# Point mutations in an antibody Fv against a bacterial cold-shock domain protein

## Sequences and binding site

Target, a bacterial cold-shock domain (CSD)-containing protein: MKKRHTYDGEVKFFDPIKGFGFIKPNNKMDDLFFHTSAVVGEEVNDGDEVEFEVGQGPNGACAIHVKLIL

Starting Fv: VH: QITLKESGPTLVKPTQTLTLTCTVSGFSLTSYTVNWIRQPPGKALEWLGVIFRRGKKKYNAAFMSRLTITKDNSKNQVVLTMNNMDPVDTATYYCARLEHLGGSRYLDYWGQGTLVTVSS VL: DIQMTQSPSSLSASVGDRVTITCKASQDIGYDVAWYQQKPGKAPKLLIYITSTRYTGVPDRFSGSGYGTDFTFTISSLQPEDIATYFCQQYYNTPSTFGQGTKLEIK

Computed backbone of the complex, before any changes:
Amino acid sequence: MKKRHTYDGEVKFFDPIKGFGFIKPNNKMDDLFFHTSAVVGEEVNDGDEVEFEVGQGPNGACAIHVKLIL
Amino acid sequence: QITLKESGPTLVKPTQTLTLTCTVSGFSLTSYTVNWIRQPPGKALEWLGVIFRRGKKKYNAAFMSRLTITKDNSKNQVVLTMNNMDPVDTATYYCARLEHLGGSRYLDYWGQGTLVTVSS
Amino acid sequence: DIQMTQSPSSLSASVGDRVTITCKASQDIGYDVAWYQQKPGKAPKLLIYITSTRYTGVPDRFSGSGYGTDFTFTISSLQPEDIATYFCQQYYNTPSTFGQGTKLEIK
């Protein structure tokens, strides 16, 4: 069965005024940019644990469907 | 086999501080988060808070001023402290493991629960 | 906070009956619903997550459906061991919230 590529990590920082942040994945992946529009549900902040998928942005890979882990 | 077990006092007087310990087995607290949930008699479950795998905490705003959650990864323990207990805080207190597989945040393993009665 | 309004609050049915329980969320929560079974004096047990996915070991007679605000939990053929209270949970936002429960009795 094909499964969505879902990863987890920590919000390295999030700037709500500029509308972007970076996630440090828990695996060996490089840090990933995300735009505020990629966040699902409640807003995320520095140090929050999140799940995400990898998408394509103008400057390469980015995080999408970013969701706070409770 | 995965288990969680709550331990602590079952009777607390009003204004006292409650301390409950969740002892886990079969998984690491560095890999999974543990949530605290309570259930007043005959009422719905109430989510209290969580300590993340990396030690950050999130609390339900309704309890935030008197609630502390800590953990010791090497002892497999997660500790709930709730100040200024009141009779309305009488409930069964559970610890439960969070599984976030596939973007989910469901609670797959629960402790047996401990009834805490708050009365004079 | 997101309210989960569960109905009915209780129901009584015979072995073999189809049982349906609903939860309504106070806002769109996508698929972020789980369903739990709780027997008297015991902790809840996870049955369904992501609206419709059965947890490991859960019998086929348990199912879920829905999206957005309206969610349904179904037992296709009620068994004697299914006597319990059933709860929905939203895990879209903090604090996670639960329905008030449906007490299921068997005649």

Antibody residues are labelled HC (heavy chain) or LC (light chain), and unlabelled residues belong to the target. Numbering runs sequentially along each chain. All structures and effects on binding were computed, and none was measured.

The site combined acidic residues, including Glu10, Glu42, Asp48, Glu49 and Glu51, with the terminal stretch of Lys67, Leu68, Ile69 and Leu70. In the starting model, basic side chains of CDR-H2 paired with several of the acids, CDR-H3 lay against the terminal stretch, and CDR-L3 met Val40 to Glu42.

## Round 1: glutamate in place of LC Gly30

Glutamate in place of LC Gly30 was predicted to improve binding. The glycine in CDR-L1 had made no consistent contact, whereas glutamate formed a salt bridge with Lys67, and LC Tyr92 gained packing against the same lysine. A second acid near LC Asp32 probably suited this positive spot on a largely acidic site. The mutation was carried forward.

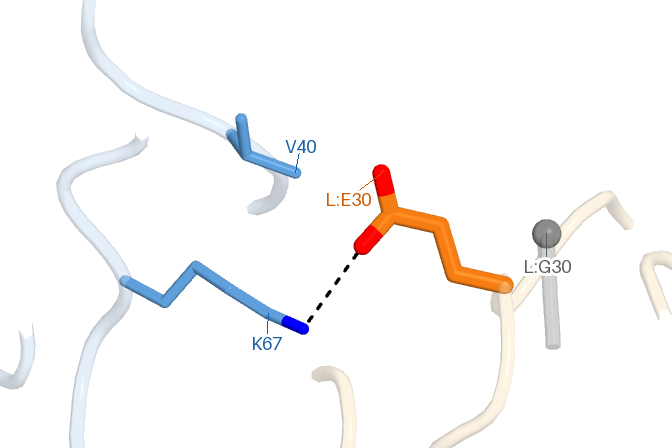
Glutamate (orange) in place of LC Gly30 (gray), with target residues Val40 and Lys67 in blue. These views use one predicted model apiece and draw its polar contacts as dashes; the text counts only contacts that most of the models share.

## Round 2: leucine in place of HC Phe52

The variant with leucine in place of HC Phe52 was modelled to bind more tightly than the best design so far. In that design, the CDR-H2 phenylalanine had rested against Glu49. Leucine met Leu70 instead, and the pose shifted. HC Thr33 gained packing and a hydrogen bond with Leu70, HC Arg54 moved its packing from Glu10 to Glu49, and HC Lys56 lost contacts with Asp46 and Gly47. Pairing two aliphatic side chains may have helped, although this could not be separated from the rearrangement. The leucine was kept.

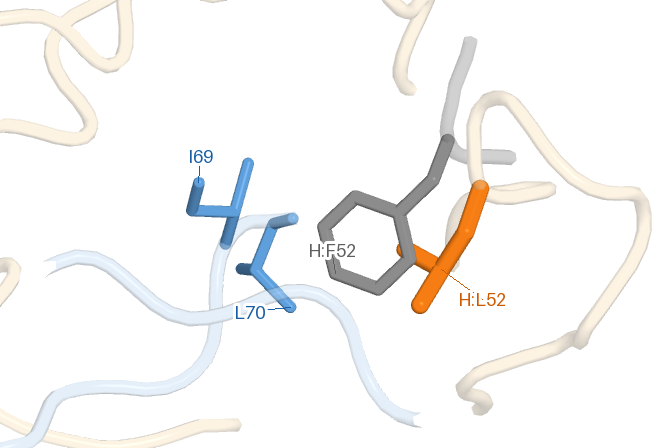
Leucine in place of HC Phe52 near Ile69 and Leu70, with the old binder laid onto the new pose.

## Round 3: isoleucine in place of HC Leu52

Isoleucine in place of HC Leu52 lowered the predicted affinity. Both isomers packed against Leu70, but the backbone of HC Gly103 lost its hydrogen bond to Lys67. A new contact between LC Tyr31 and Lys2, and the separation of HC Arg105 from the like-charged Lys67, did not compensate. Branching nearer the backbone may have fitted less well, and leucine was retained.

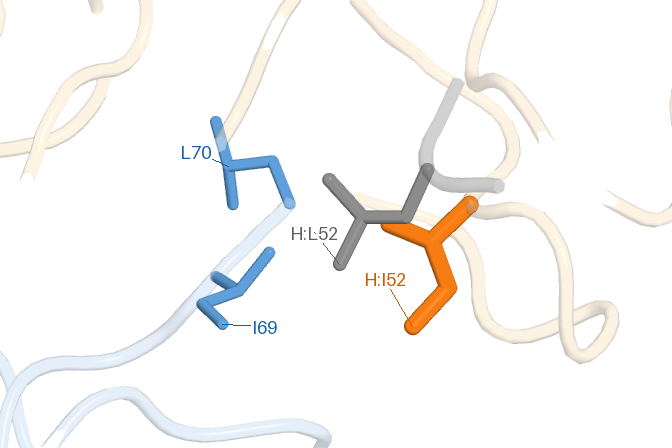
Isoleucine in place of HC Leu52, with Ile69 and Leu70.

## Round 4: phenylalanine in place of HC Thr33

Phenylalanine in place of HC Thr33 gave weaker computed binding than the best design so far. The CDR-H1 threonine had packed against Leu70 and hydrogen-bonded to its backbone. The ring lay against Glu49 and Ile69 in a shifted pose, where HC Leu52 also lost Leu70. New contacts, including a salt bridge from HC Lys58 to Asp48, apparently could not replace that hold on the terminal leucine. Threonine stayed.

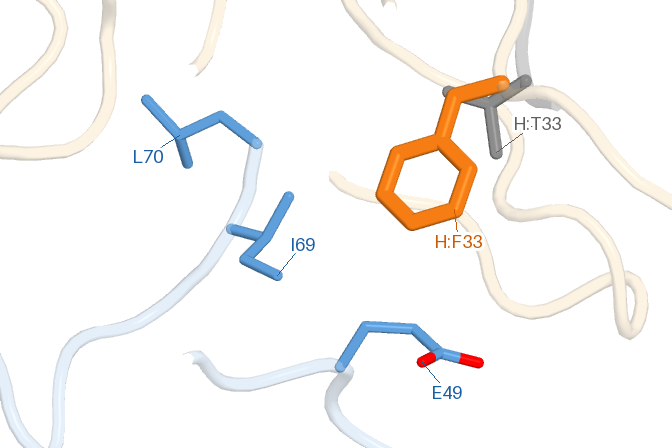
Phenylalanine in place of HC Thr33 near Glu49, Ile69 and Leu70, with the old binder laid onto the new pose.

## Round 5: glycine in place of HC Arg54

With glycine in place of HC Arg54, predicted binding came out about equal to that of the best design so far. The CDR-H2 arginine had formed salt bridges with Glu10 and Glu49, while glycine made no lasting contact. The bridges may have only just repaid the cost of ordering and desolvating the arginine. Glycine was not adopted.

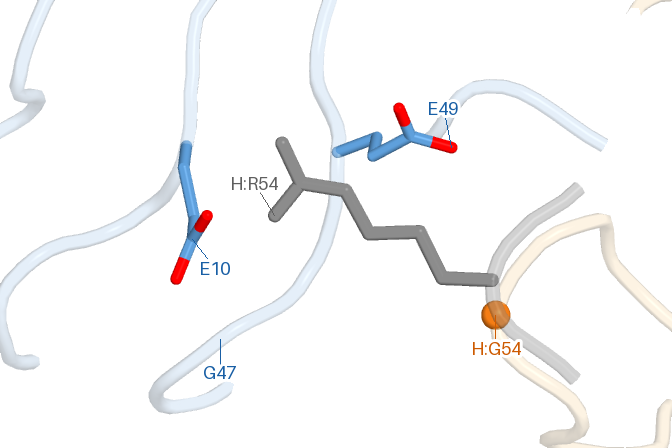
Glycine in place of HC Arg54, with Glu10, Gly47 and Glu49.

## Round 6: tyrosine in place of HC Gly102

Tyrosine in place of HC Gly102 was a neutral change in the prediction. This CDR-H3 position kept its backbone hydrogen bond to Glu51, and the ring added packing against Lys2, apparently to little effect. Glycine was retained.

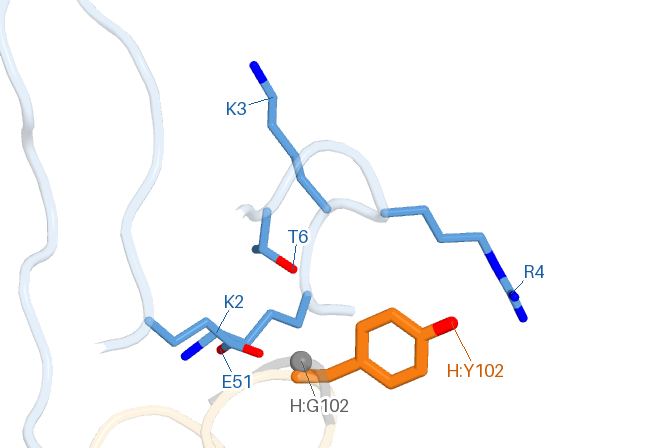
Tyrosine in place of HC Gly102, with Lys2, Lys3, Arg4, Thr6 and Glu51.

## Round 7: lysine in place of HC Arg54

Lysine in place of HC Arg54 was expected to strengthen binding. It preserved the salt bridge to Glu10 and the packing against Glu49, but exchanged the Glu49 salt bridge for a hydrogen bond to the Gly47 backbone. Because arginine had done no better than glycine, the gain probably reflected the fit of lysine's compact charged tip more than charge alone. The mutation was carried forward.

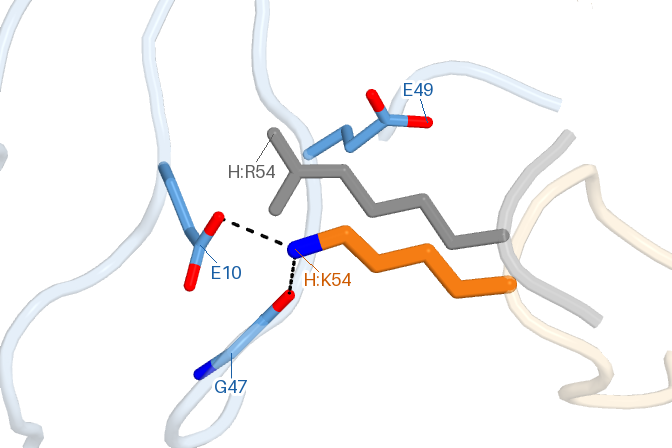
Lysine in place of HC Arg54, with Glu10, Gly47 and Glu49.

## Round 8: arginine in place of LC Thr94

The variant with arginine in place of LC Thr94 was predicted to bind far less tightly than the best design so far. The CDR-L3 threonine had hydrogen-bonded to Glu42 through both backbone and side chain, and packed against Glu42 and Leu70. The variant could not be placed reliably on the target, so its contacts were unknown. Arginine may have been too long for this position, and it was rejected.

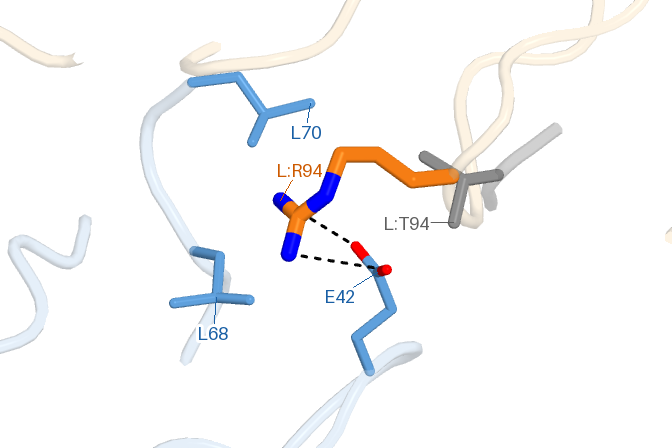
Arginine in place of LC Thr94, with Glu42, Leu68 and Leu70.

## Round 9: alanine in place of HC Leu98

Alanine in place of HC Leu98 sharply reduced the modelled affinity. The CDR-H3 leucine had packed against Leu70, which alanine scarcely reached. Contacts from HC Leu52 to Leu68, HC Lys58 to Glu42 and HC Gly103 to Lys67 also disappeared, while LC Tyr92 gained one with Gly41. The shorter side chain probably left a gap in the hydrophobic packing, and leucine was kept.

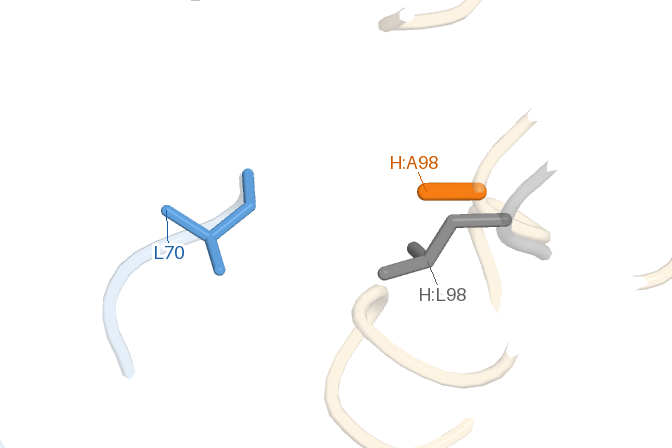
Alanine in place of HC Leu98, with Leu70.

## Round 10: phenylalanine in place of LC Ile50

Phenylalanine in place of LC Ile50 gave computed binding about as strong as that of the best design so far. The CDR-L2 isoleucine had only grazed Met1, whereas the ring packed against it. Contact with this possibly mobile chain end seemed to be worth little, and the mutation was set aside.

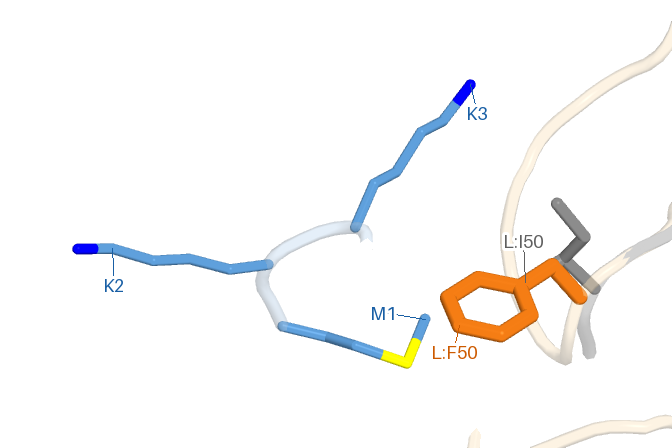
Phenylalanine in place of LC Ile50, with Met1, Lys2 and Lys3.

## Round 11: histidine in place of HC Gly103

With histidine in place of HC Gly103, predicted binding came out about the same. The CDR-H3 glycine had made backbone hydrogen bonds to Glu51 and Lys67. Histidine kept the first, bonded to the His65 backbone, and packed against Thr6, Glu51, Glu53, His65 and Lys67. HC Val50 also reached Leu70, and the LC Tyr92 backbone bonded to Lys67. The contacts did not explain the lack of benefit, and glycine stayed.

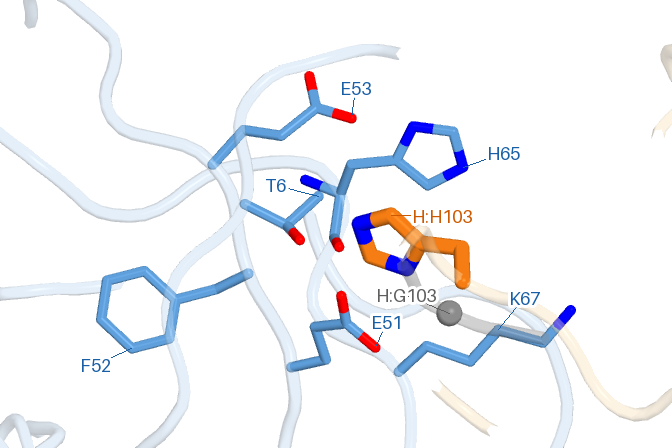
Histidine in place of HC Gly103, with target residues Thr6, Glu51, Phe52, Glu53, His65 and Lys67.

## Round 12: aspartate in place of HC Leu98

Aspartate in place of HC Leu98 was a large predicted setback. Leucine had lain against Leu70, but the variant yielded no trustworthy binding geometry. Together with the alanine result, this suggested a need for hydrophobic bulk, and burying a charge beside Leu70 would probably carry a further cost. The mutation was rejected.

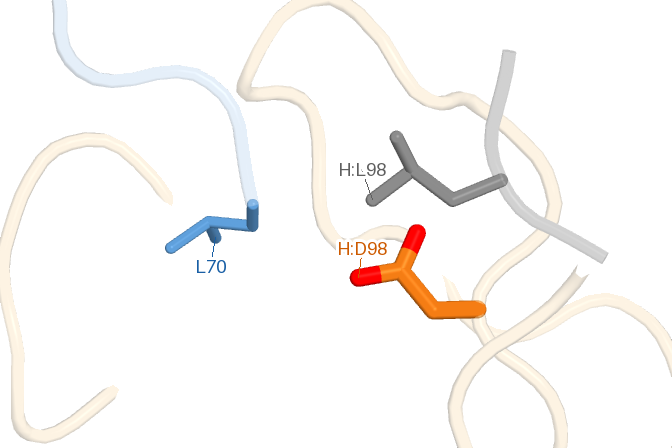
Aspartate in place of HC Leu98, with Leu70.

## Round 13: glutamate in place of LC Ile50

Glutamate in place of LC Ile50 was expected to leave binding essentially unchanged. It replaced the marginal Met1 contact with packing and a salt bridge to Lys2, while HC Lys58 lost contact with Glu42. As with phenylalanine, engaging the target's N-terminus brought no evident return. Isoleucine was retained.

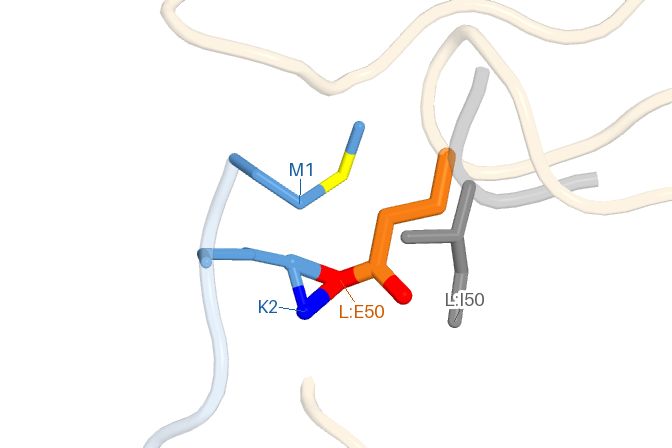
Glutamate in place of LC Ile50, with Met1 and Lys2.

## Round 14: alanine in place of HC Arg105

The variant with alanine in place of HC Arg105 was modelled to bind about as tightly as the best design so far. The CDR-H3 arginine had formed a salt bridge with Glu42, bonded to the Leu68 backbone and packed against Lys67 and Leu70. Alanine only brushed Leu70, and HC Leu52 lost Leu68. Relief of charge repulsion with Lys67 and a new salt bridge from HC Lys58 to Glu42 may have offset these losses. Alanine was not adopted.

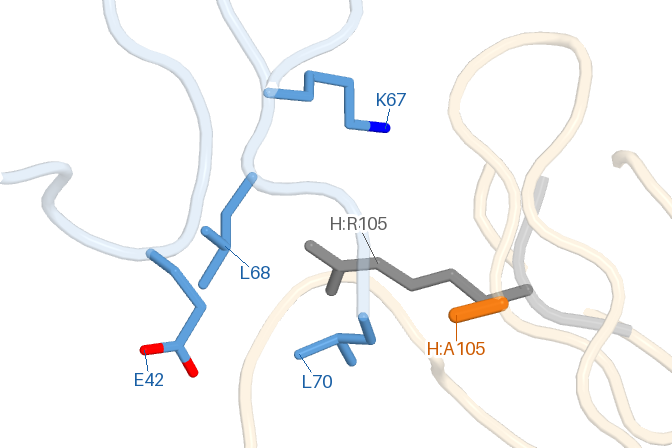
Alanine in place of HC Arg105, with Glu42, Lys67, Leu68 and Leu70.

## Round 15: alanine in place of LC Tyr31

Alanine in place of LC Tyr31 made no clear difference to the predicted affinity. The CDR-L1 tyrosine had hardly reached Arg4 and alanine had no consistent partner, so there was probably little to lose. Tyrosine stayed.

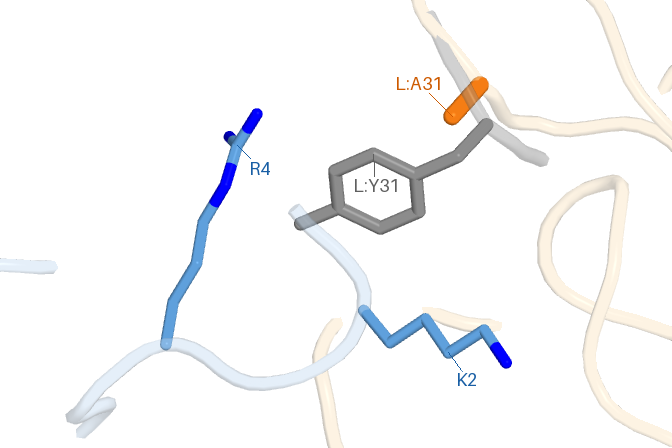
Alanine in place of LC Tyr31, with Lys2 and Arg4.

## Round 16: threonine in place of HC Lys54

Threonine in place of HC Lys54 gave weaker computed binding than the best design so far. It still packed against Glu49 but lost the Glu10 salt bridge and the Gly47 hydrogen bond, presumably for lack of lysine's charge and reach. Gains elsewhere, including a hydrogen bond from HC His100 to Glu51, did not compensate. Lysine was kept.

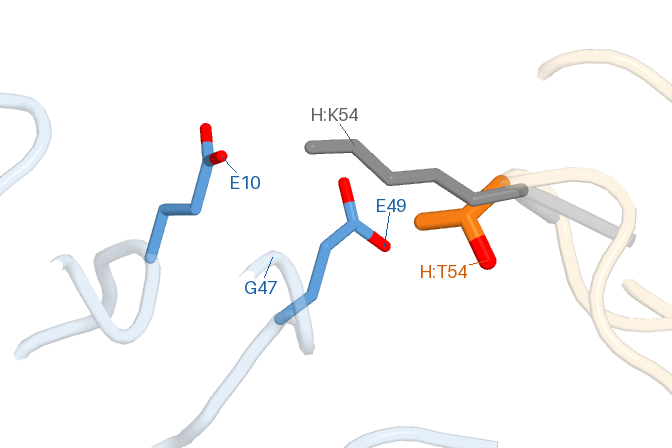
Threonine in place of HC Lys54, with Glu10, Gly47 and Glu49.

## Round 17: lysine in place of LC Thr94

With lysine in place of LC Thr94, predicted binding came out far weaker than for the best design so far. The backbone hydrogen bond and packing with Glu42 survived, but the side-chain hydrogen bond and the Leu70 contact were lost, and no salt bridge formed. As with arginine, a long basic side chain seemed a poor substitute despite the nearby acid. Threonine was retained.

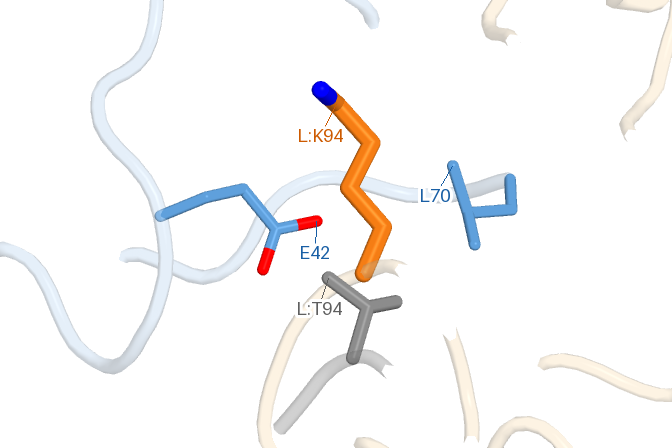
Lysine in place of LC Thr94, with Glu42 and Leu70.

## Final design and preferences of the site

The best design overall carried glutamate in place of LC Gly30, leucine in place of HC Phe52 and lysine in place of HC Arg54. Its predicted binding was far better than that of the starting Fv, and its interface was modelled with moderate confidence.

Final Fv: VH: QITLKESGPTLVKPTQTLTLTCTVSGFSLTSYTVNWIRQPPGKALEWLGVILRKGKKKYNAAFMSRLTITKDNSKNQVVLTMNNMDPVDTATYYCARLEHLGGSRYLDYWGQGTLVTVSS VL: DIQMTQSPSSLSASVGDRVTITCKASQDIEYDVAWYQQKPGKAPKLLIYITSTRYTGVPDRFSGSGYGTDFTFTISSLQPEDIATYFCQQYYNTPSTFGQGTKLEIK

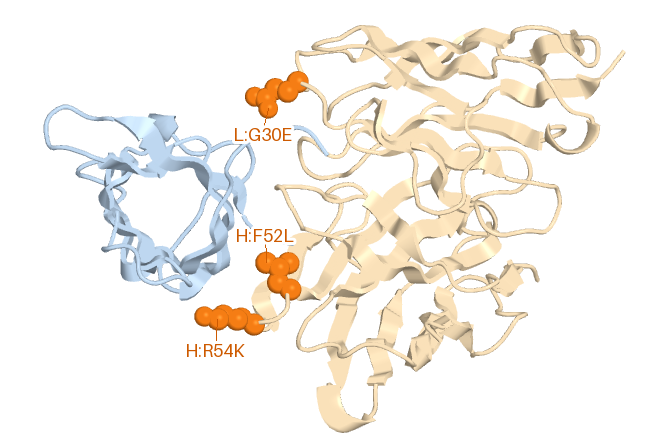
The whole final complex, with the target in pale blue, the binder in pale orange and the side chains that differ from the start as orange spheres.

The predictions favored a close fit around the target's Leu70, provided by leucines at HC 52 and HC 98 and by threonines at HC 33 and LC 94, which also hydrogen-bonded to the Leu70 backbone and to Glu42, respectively. Around this core, they favored lysine at HC 54, reaching Glu10 and Gly47, and glutamate at LC 30. That glutamate first paired with Lys67, but in the final model it bonded to His65 while LC Asp32 held the salt bridge.

The changes most strongly disfavored were a small or acidic residue at HC 98 and a long basic one at LC 94. Phenylalanine at HC 33, isoleucine at HC 52 and threonine at HC 54 also lowered predicted binding. Added contacts from LC 50, HC 102 or HC 103 brought no clear gain, and trimming HC Arg105 or LC Tyr31 brought no clear loss. The models thus favored preserving the Leu70 enclosure and placing charges precisely over simply enlarging the interface.